# Fitting a minibinder to the RelE toxin

The target is RelE, the toxin of a RelE/RelB toxin-antitoxin system from Gammaproteobacteria, and the starting design is a 90-residue helical minibinder. Every structure and binding outcome here is a computational prediction, and none comes from an assay.

Target sequence: MYIFKSKWFSKWAEKECLTDHALQETIRELGEGLNDGELGGHVYKKRAAIQGQGKRGGFRTIVAFKVGDKSFFMFGFSKNQRDNIGKKELKTLKLMAKELLGYSDIQLKKAIESGELIEVINHE

Starting design: MSETKKEKEEREERYTNSVLMHMALMMVKRFLKDKFVSKKRKRKLRRLIRMAKKAKTLKKKKAILEEAVDYIEELFNVVEAGEAAEAAAQ

Here is the predicted structure of the unmutated complex.
Amino acid sequence: MYIFKSKWFSKWAEKECLTDHALQETIRELGEGLNDGELGGHVYKKRAAIQGQGKRGGFRTIVAFKVGDKSFFMFGFSKNQRDNIGKKELKTLKLMAKELLGYSDIQLKKAIESGELIEVINHE
Amino acid sequence: MSETKKEKEEREERYTNSVLMHMALMMVKRFLKDKFVSKKRKRKLRRLIRMAKKAKTLKKKKAILEEAVDYIEELFNVVEAGEAAEAAAQ
């Protein structure tokens, strides 16, 4: 399964020290049916799976996800930054998810080359 | 750290504007190449983005970006209708 970050999310995650390993675990849990909100349009709210910390850090992610397909981390926040997402933000994220989940392999490769999407890679 | 209610609202608004701007810029690239989106519609989308970039307050920037998101939704509908009509003509 391929996992991607939007450019915005990647910069946010780096600043918050949210690792690609945590994102991989987050997608694994989401694939098992664990989530903190099904927002419609294949958009899910999910806490980042942080190893050994439970809910320490308080990171929430908004993910475009289809089982057995591609995953896109689009948005993220902590309680320090926001309590929740607003209606217009959710509308925006659903439109973004519709576009991203419709990408062909060629469109994905171009998005990666341009830096608009970054692949989540496991680094040990 | 003691954060005022106003400071919290501004911080949240900056995050919202950042997300809306990012999505709008991605969609500009998507729709400016699309054969079903007229030159007039492409000009409006570019204008909304330019206005959002130049907005001097967070509140004004957000209002313009929300208008841009609504317009982007309309553009999705335009493209879907054009694609459906083209497919039916096969």

The binder's first helix runs from the target's loop at R82 and D83, past W8 and F75, and along the target helix carrying T92, M96 and E99. Its third helix lies alongside, presenting acidic side chains to the target's K88, K91 and K98. Each mutant is built on, and compared with, the best design so far, called the baseline. Mutations always refer to the binder.

## The nonpolar center

V19F/F76L greatly improves predicted affinity. The binder's V19, on the first helix, touches the target's W8 and F75; phenylalanine keeps those partners and also reaches T92, L93 and M96. On the third helix, L76 only grazes the target's L95, where F76 rested. Fuller packing at 19 is the likely source of the gain, though the mutations are not tested separately. Both enter the baseline.

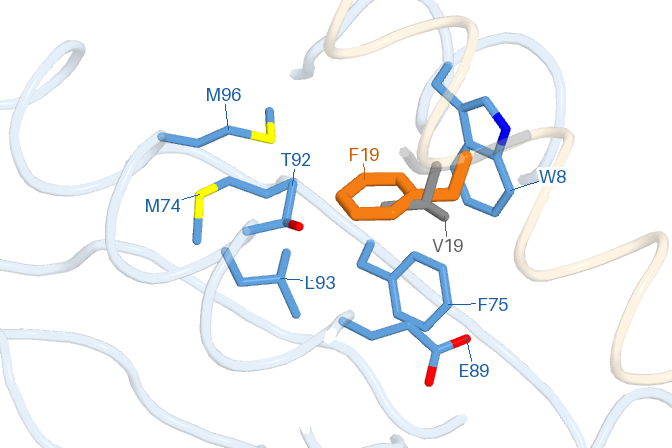
V19F near the target's W8, F75, T92, L93 and M96, with the old side chain gray, the new one orange and target residues blue. Here and below, any dashes link polar atoms that lie close in one sampled model; only those that persist from model to model count as bonds in the text.

F19K/M27I/E80S weakens modelled binding sharply. K19 finds a salt bridge with the target's E89, but keeps only F75 of the ring's partners. I27 settles against the target's M96, and S80 gives up the salt bridge to K98. Putting a charge into a greasy pocket is probably the largest cost. The baseline stays.

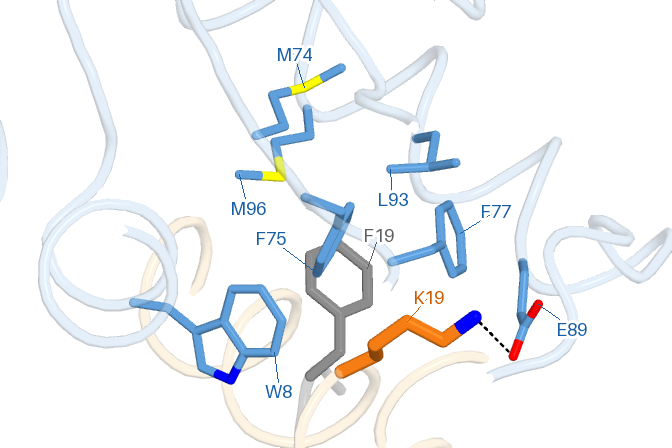
F19K with the target's W8, F75, E89, L93 and M96.

## The loop and the neighboring helix

With R11E/T16Q/E66Y, the binder is predicted to grip about as well as before. E11 loses arginine's hydrogen bonds to the target backbone at N80 and Q81. Q16 still bonds to the target's E89 but no longer to R82, while Y66 leans on K88 as the glutamate did. These peripheral positions appear tolerant, and the baseline is unchanged.

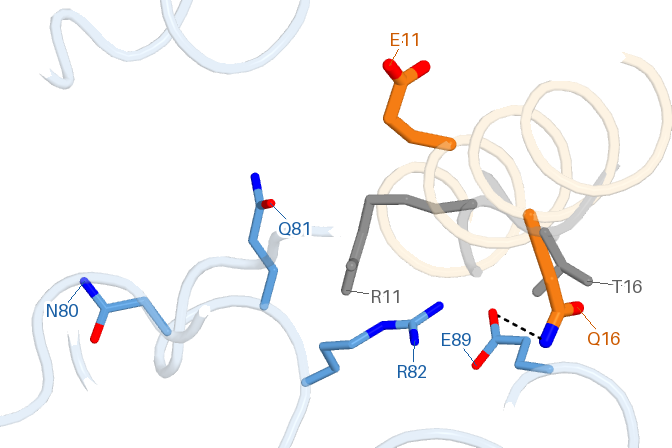
T16Q and R11E beside the target's N80, Q81, R82 and E89.

The M23L/E80R mutant is expected to be less able to bind. Leucine touches the same target residues as methionine, T92 and M96. At 80, however, a salt bridge with the target's K98 gives way to two positive charges side by side. Repulsion is the more visible explanation, although leucine's branched shape could also matter. Neither mutation is kept.

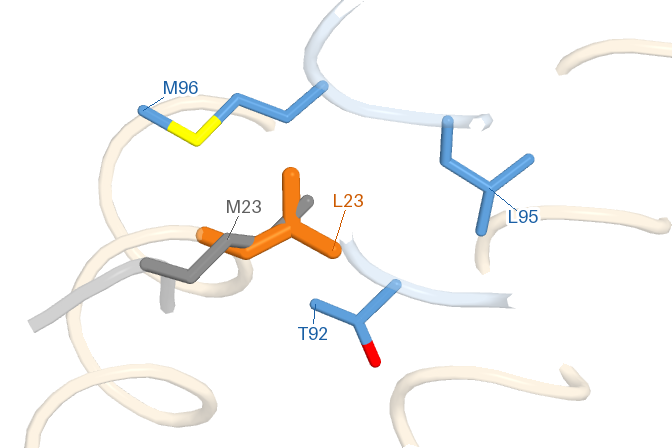
M23L against the target's T92, L95 and M96.

E12S/T16V/K39E comes out neutral for computed affinity. S12 removes a negative charge from beside the target's D83 and hydrogen-bonds to R82. V16 touches the target's R82 and E89 without threonine's hydrogen bonds, and position 39, on the second helix, has no lasting contact either way. Small gains and losses may cancel, and the baseline stands.

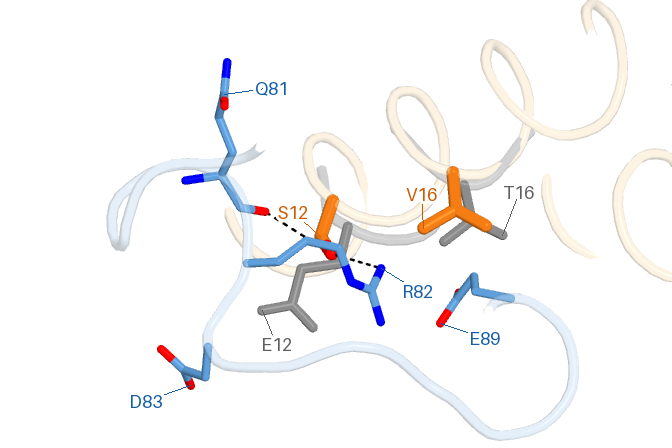
E12S and T16V near the target's Q81, R82, D83 and E89.

## Charged edges

Predicted affinity falls steeply for D70G/E73D. The binder's D70 forms salt bridges with the target's K88 and K91, and glycine loses both. The shorter D73 still reaches K91 and L95. That points toward position 70, where glycine may also destabilize the third helix. The mutant is set aside.

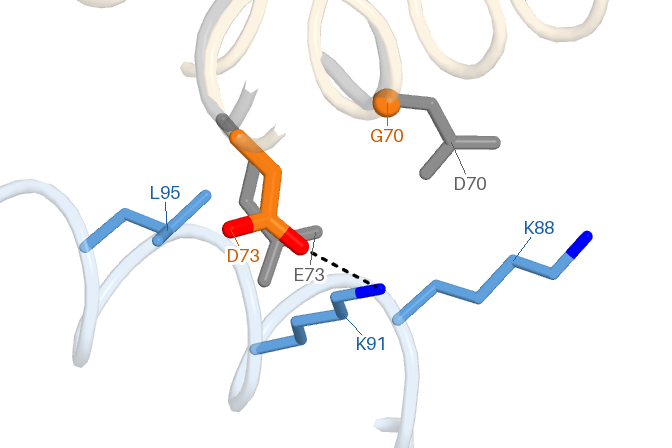
D70G and E73D facing the target's K88, K91 and L95.

M23Q/R30E/D70A also greatly weakens binding in the model. Q23 still meets the target's T92 and M96, but brings a polar amide to a largely nonpolar patch. E30 loses arginine's salt bridge to the target's E99, bonding to Q107 instead, and A70 abandons the lysines. Any of these could contribute, and none is kept.

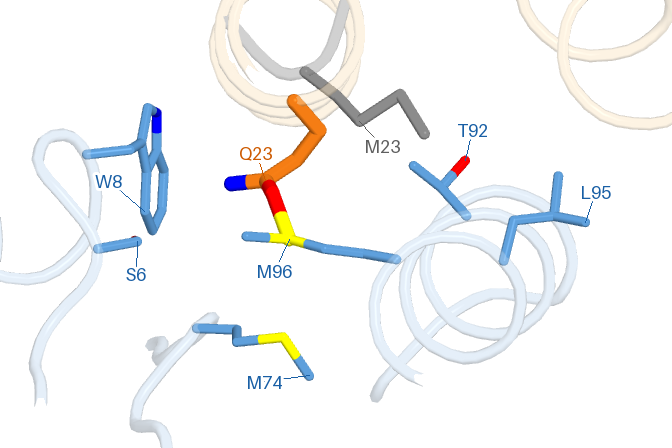
M23Q among the target's W8, T92, L95 and M96.

With R11Q/R30N, the predicted grip is worse. Q11 no longer holds the target backbone at N80 and Q81, while N30 reduces the salt bridge with E99 to a hydrogen bond. Since an earlier mutant lost R11 at no net cost, the missing charge at 30 is the likelier cause. The baseline remains.

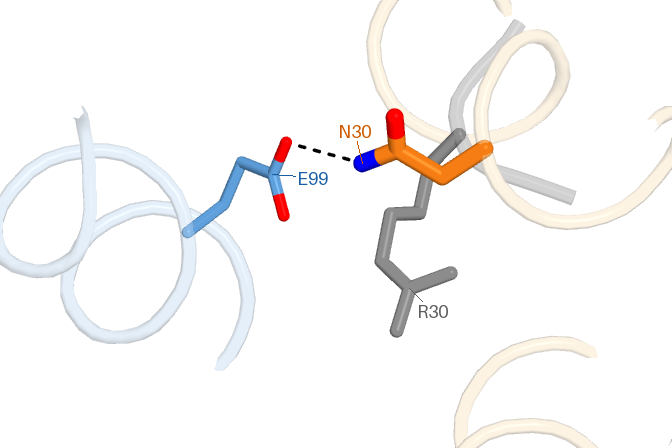
R30N beside the target's E99, with the old binder laid onto the new pose.

## Along the first helix

The E12S/L20Y/H22F mutant is predicted to be better able to bind. L20 touches only the target's T92, whereas Y20 spreads across K88, E89 and T92 and hydrogen-bonds to the E89 backbone. F22 extends histidine's contact with the target's W8 to S6, K7 and M96, and S12 bonds to R82. The broader coverage by the rings plausibly explains the gain. All three mutations join the baseline.

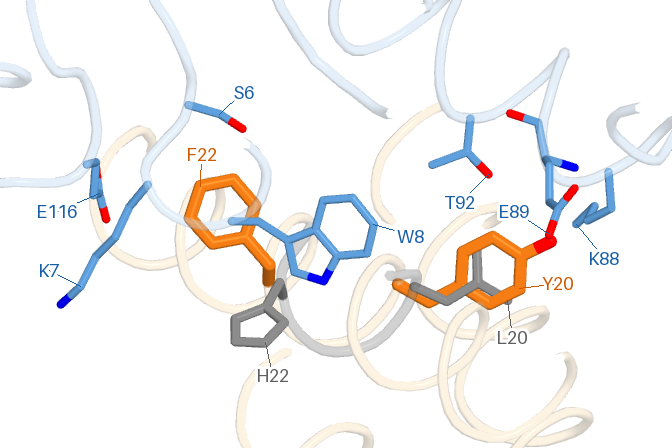
H22F and L20Y with the target's S6, K7, W8, K88, E89 and T92.

T16K/F22M is strongly affinity-reducing in the prediction. K16 replaces hydrogen bonds to the target's R82 and E89 with a positive charge close to R82, and the binder's S12 loses its hold on that arginine too. M22 keeps the target's W8 and M96 but misses S6 and K7. Repulsion and poorer packing may both count, so the baseline stays.

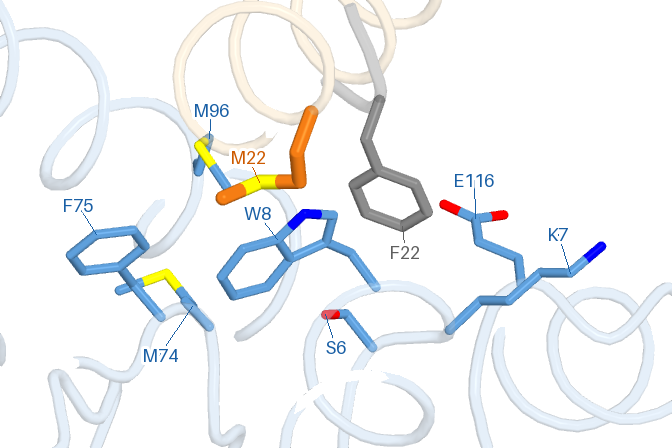
F22M near the target's S6, K7, W8 and M96.

Y20A/E73L badly compromises computed affinity. Alanine is too short to maintain any of tyrosine's contacts with the target's K88, E89 and T92. L73 cannot form the salt bridge to the target's K91 and only brushes L95. Both mutations strip contacts from the same target helix, and their costs cannot be separated. Neither carries forward.

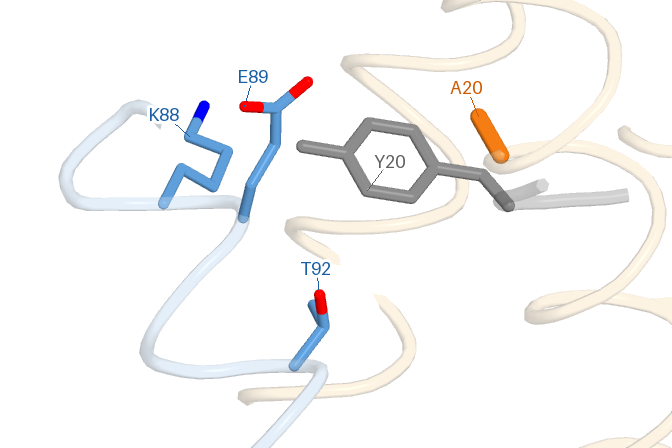
Y20A opposite the target's K88, E89 and T92.

S12E/Y15E/F22H leaves predicted binding essentially as it is. E15 loses tyrosine's hydrogen bonds to the target's W12 and G76 backbone, but still touches W8 and F75 and gains a salt bridge with R82. E12 keeps a backbone bond to R82, while H22 retreats to W8 alone. The new charge pair may offset the lost packing, or histidine's flat ring may simply be adequate. The baseline is retained.

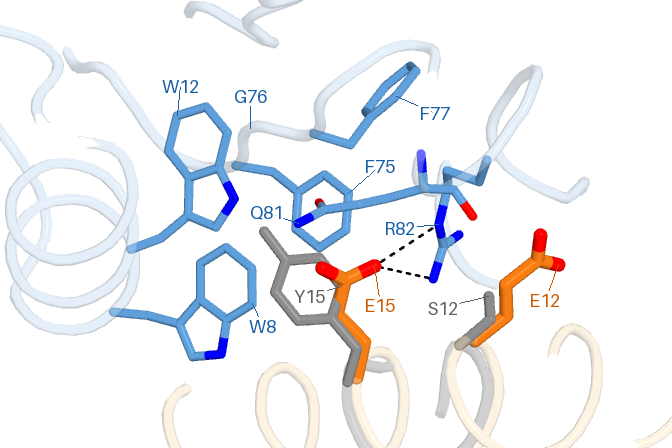
Y15E and S12E near the target's W8, W12, F75, G76 and R82.

## The flanks of the interface

With M27N/D70H, the modelled grip is much worse. N27 loses methionine's contact with the target's E99. H70 only skims the target's K88, replacing the salt bridges to K88 and K91. Glycine, alanine and now histidine at 70 all appear in much poorer mutants, which suggests the negative charge matters, though each has company. The baseline holds.

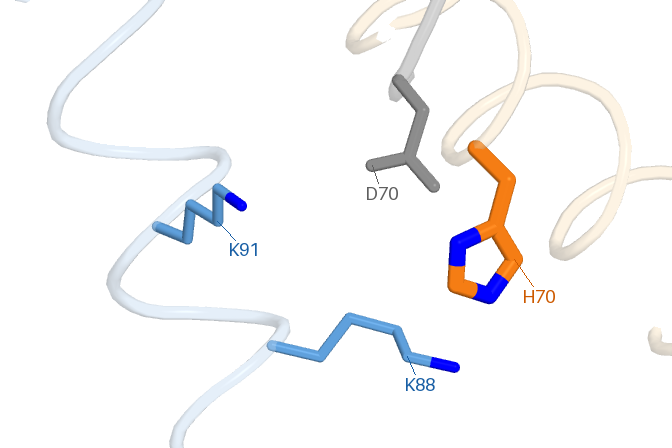
D70H facing the target's K88 and K91.

The F22L/R30E/E73K mutant is predicted to be far less able to bind. It yields no reliable bound structure, so its contacts cannot be read. In the baseline, R30 pairs with the target's E99 and E73 with K91; reversing both charges would presumably turn attraction into repulsion, while leucine removes the ring beside W8. The mutant is dropped.

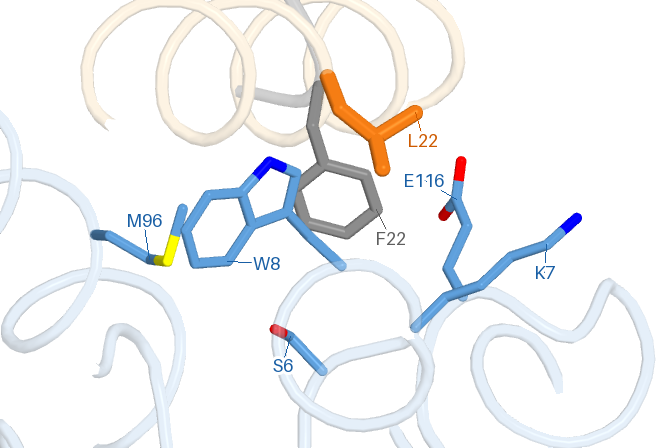
F22L near the target's S6, K7, W8 and M96, with the mutant laid onto the earlier design's pose.

F22V/K29Y brings a large loss of predicted affinity. Of phenylalanine's target partners, V22 retains only W8, and Y29 loses lysine's salt bridge to E116. Histidine is tolerated with similarly limited contact, so lost packing at 22 is an incomplete explanation. Valine's shape, its poorer fit in helices or the change at 29 may contribute. The baseline is kept.

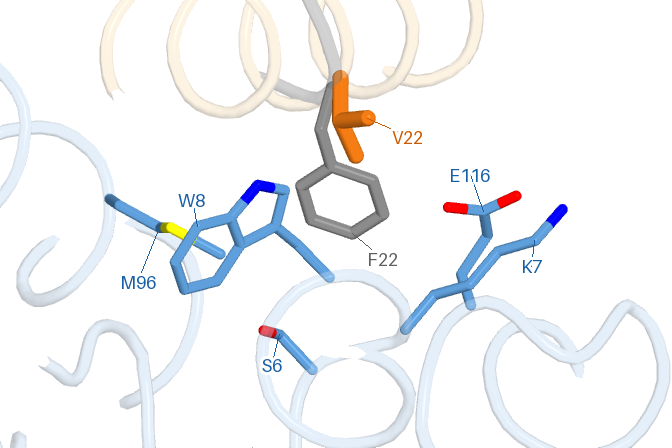
F22V with the target's S6, K7, W8, M96 and E116.

## Around the target's W8 and M96

Y15L/M23F strengthens predicted binding. L15 gives up tyrosine's hydrogen bonds to the target's W12 and G76 and nestles against W8, F75 and Q81. F23 meets the same target residues as methionine, T92, L95 and M96, with a broader, stiffer side chain. The binder's M26 now reaches the target's L100, while K29 lets go of E116. A snugger nonpolar fit is plausible, but the contacts do not show which mutation helps. Both are kept.

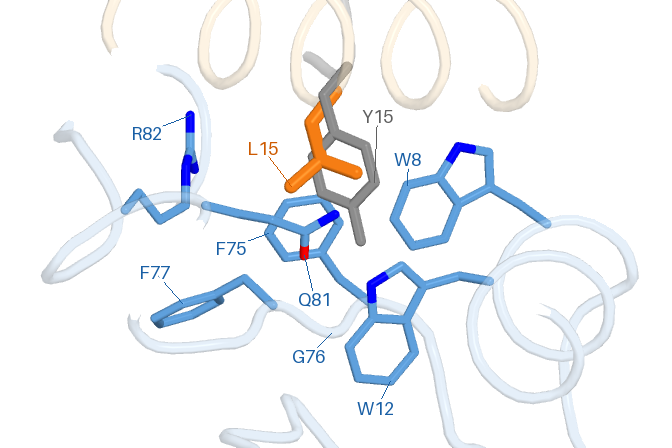
Y15L among the target's W8, W12, F75, G76 and Q81.

## What RelE wants from a binder

The best design overall carries E12S/Y15L/V19F/L20Y/H22F/M23F/F76L. It is predicted to bind far better than the starting design, and its modelled interface is confident.

Final design: MSETKKEKEERSERLTNSFYMFFALMMVKRFLKDKFVSKKRKRKLRRLIRMAKKAKTLKKKKAILEEAVDYIEELLNVVEAGEAAEAAAQ

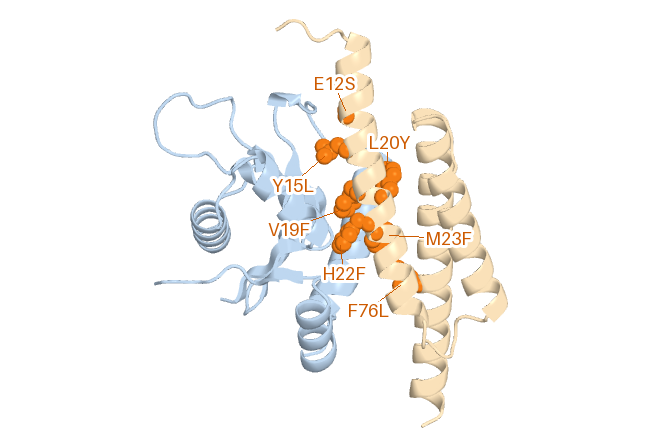
The final complex, with the target pale blue, the binder pale orange and side chains that differ from the start as orange spheres.

The predictions favor a first helix with large, mostly aromatic side chains at its center. Phenylalanine at binder position 19 spans the target's W8, F75, T92, L93 and M96. Tyrosine at 20 covers K88, E89 and T92, a ring at 22 lies against W8, and phenylalanine at 23 meets T92, L95 and M96. Leucine at 15 and methionine at 26 and 27 extend this surface.

Around that center, they favor complementary charges: the binder's D70, E73 and E80 facing the target's K88, K91 and K98, and its R30 facing E99. Binder positions 11, 12, 15 and 66 look more forgiving, and 16 accepts several uncharged side chains.

The changes to avoid appear to be a charge at 19, a tiny side chain at 20, a nonaromatic one at 22, a polar one at 23, a positive charge beside the target's R82, and removal or reversal of those flanking charges. Because every mutant combines mutations, these preferences remain inferences from the predicted pattern.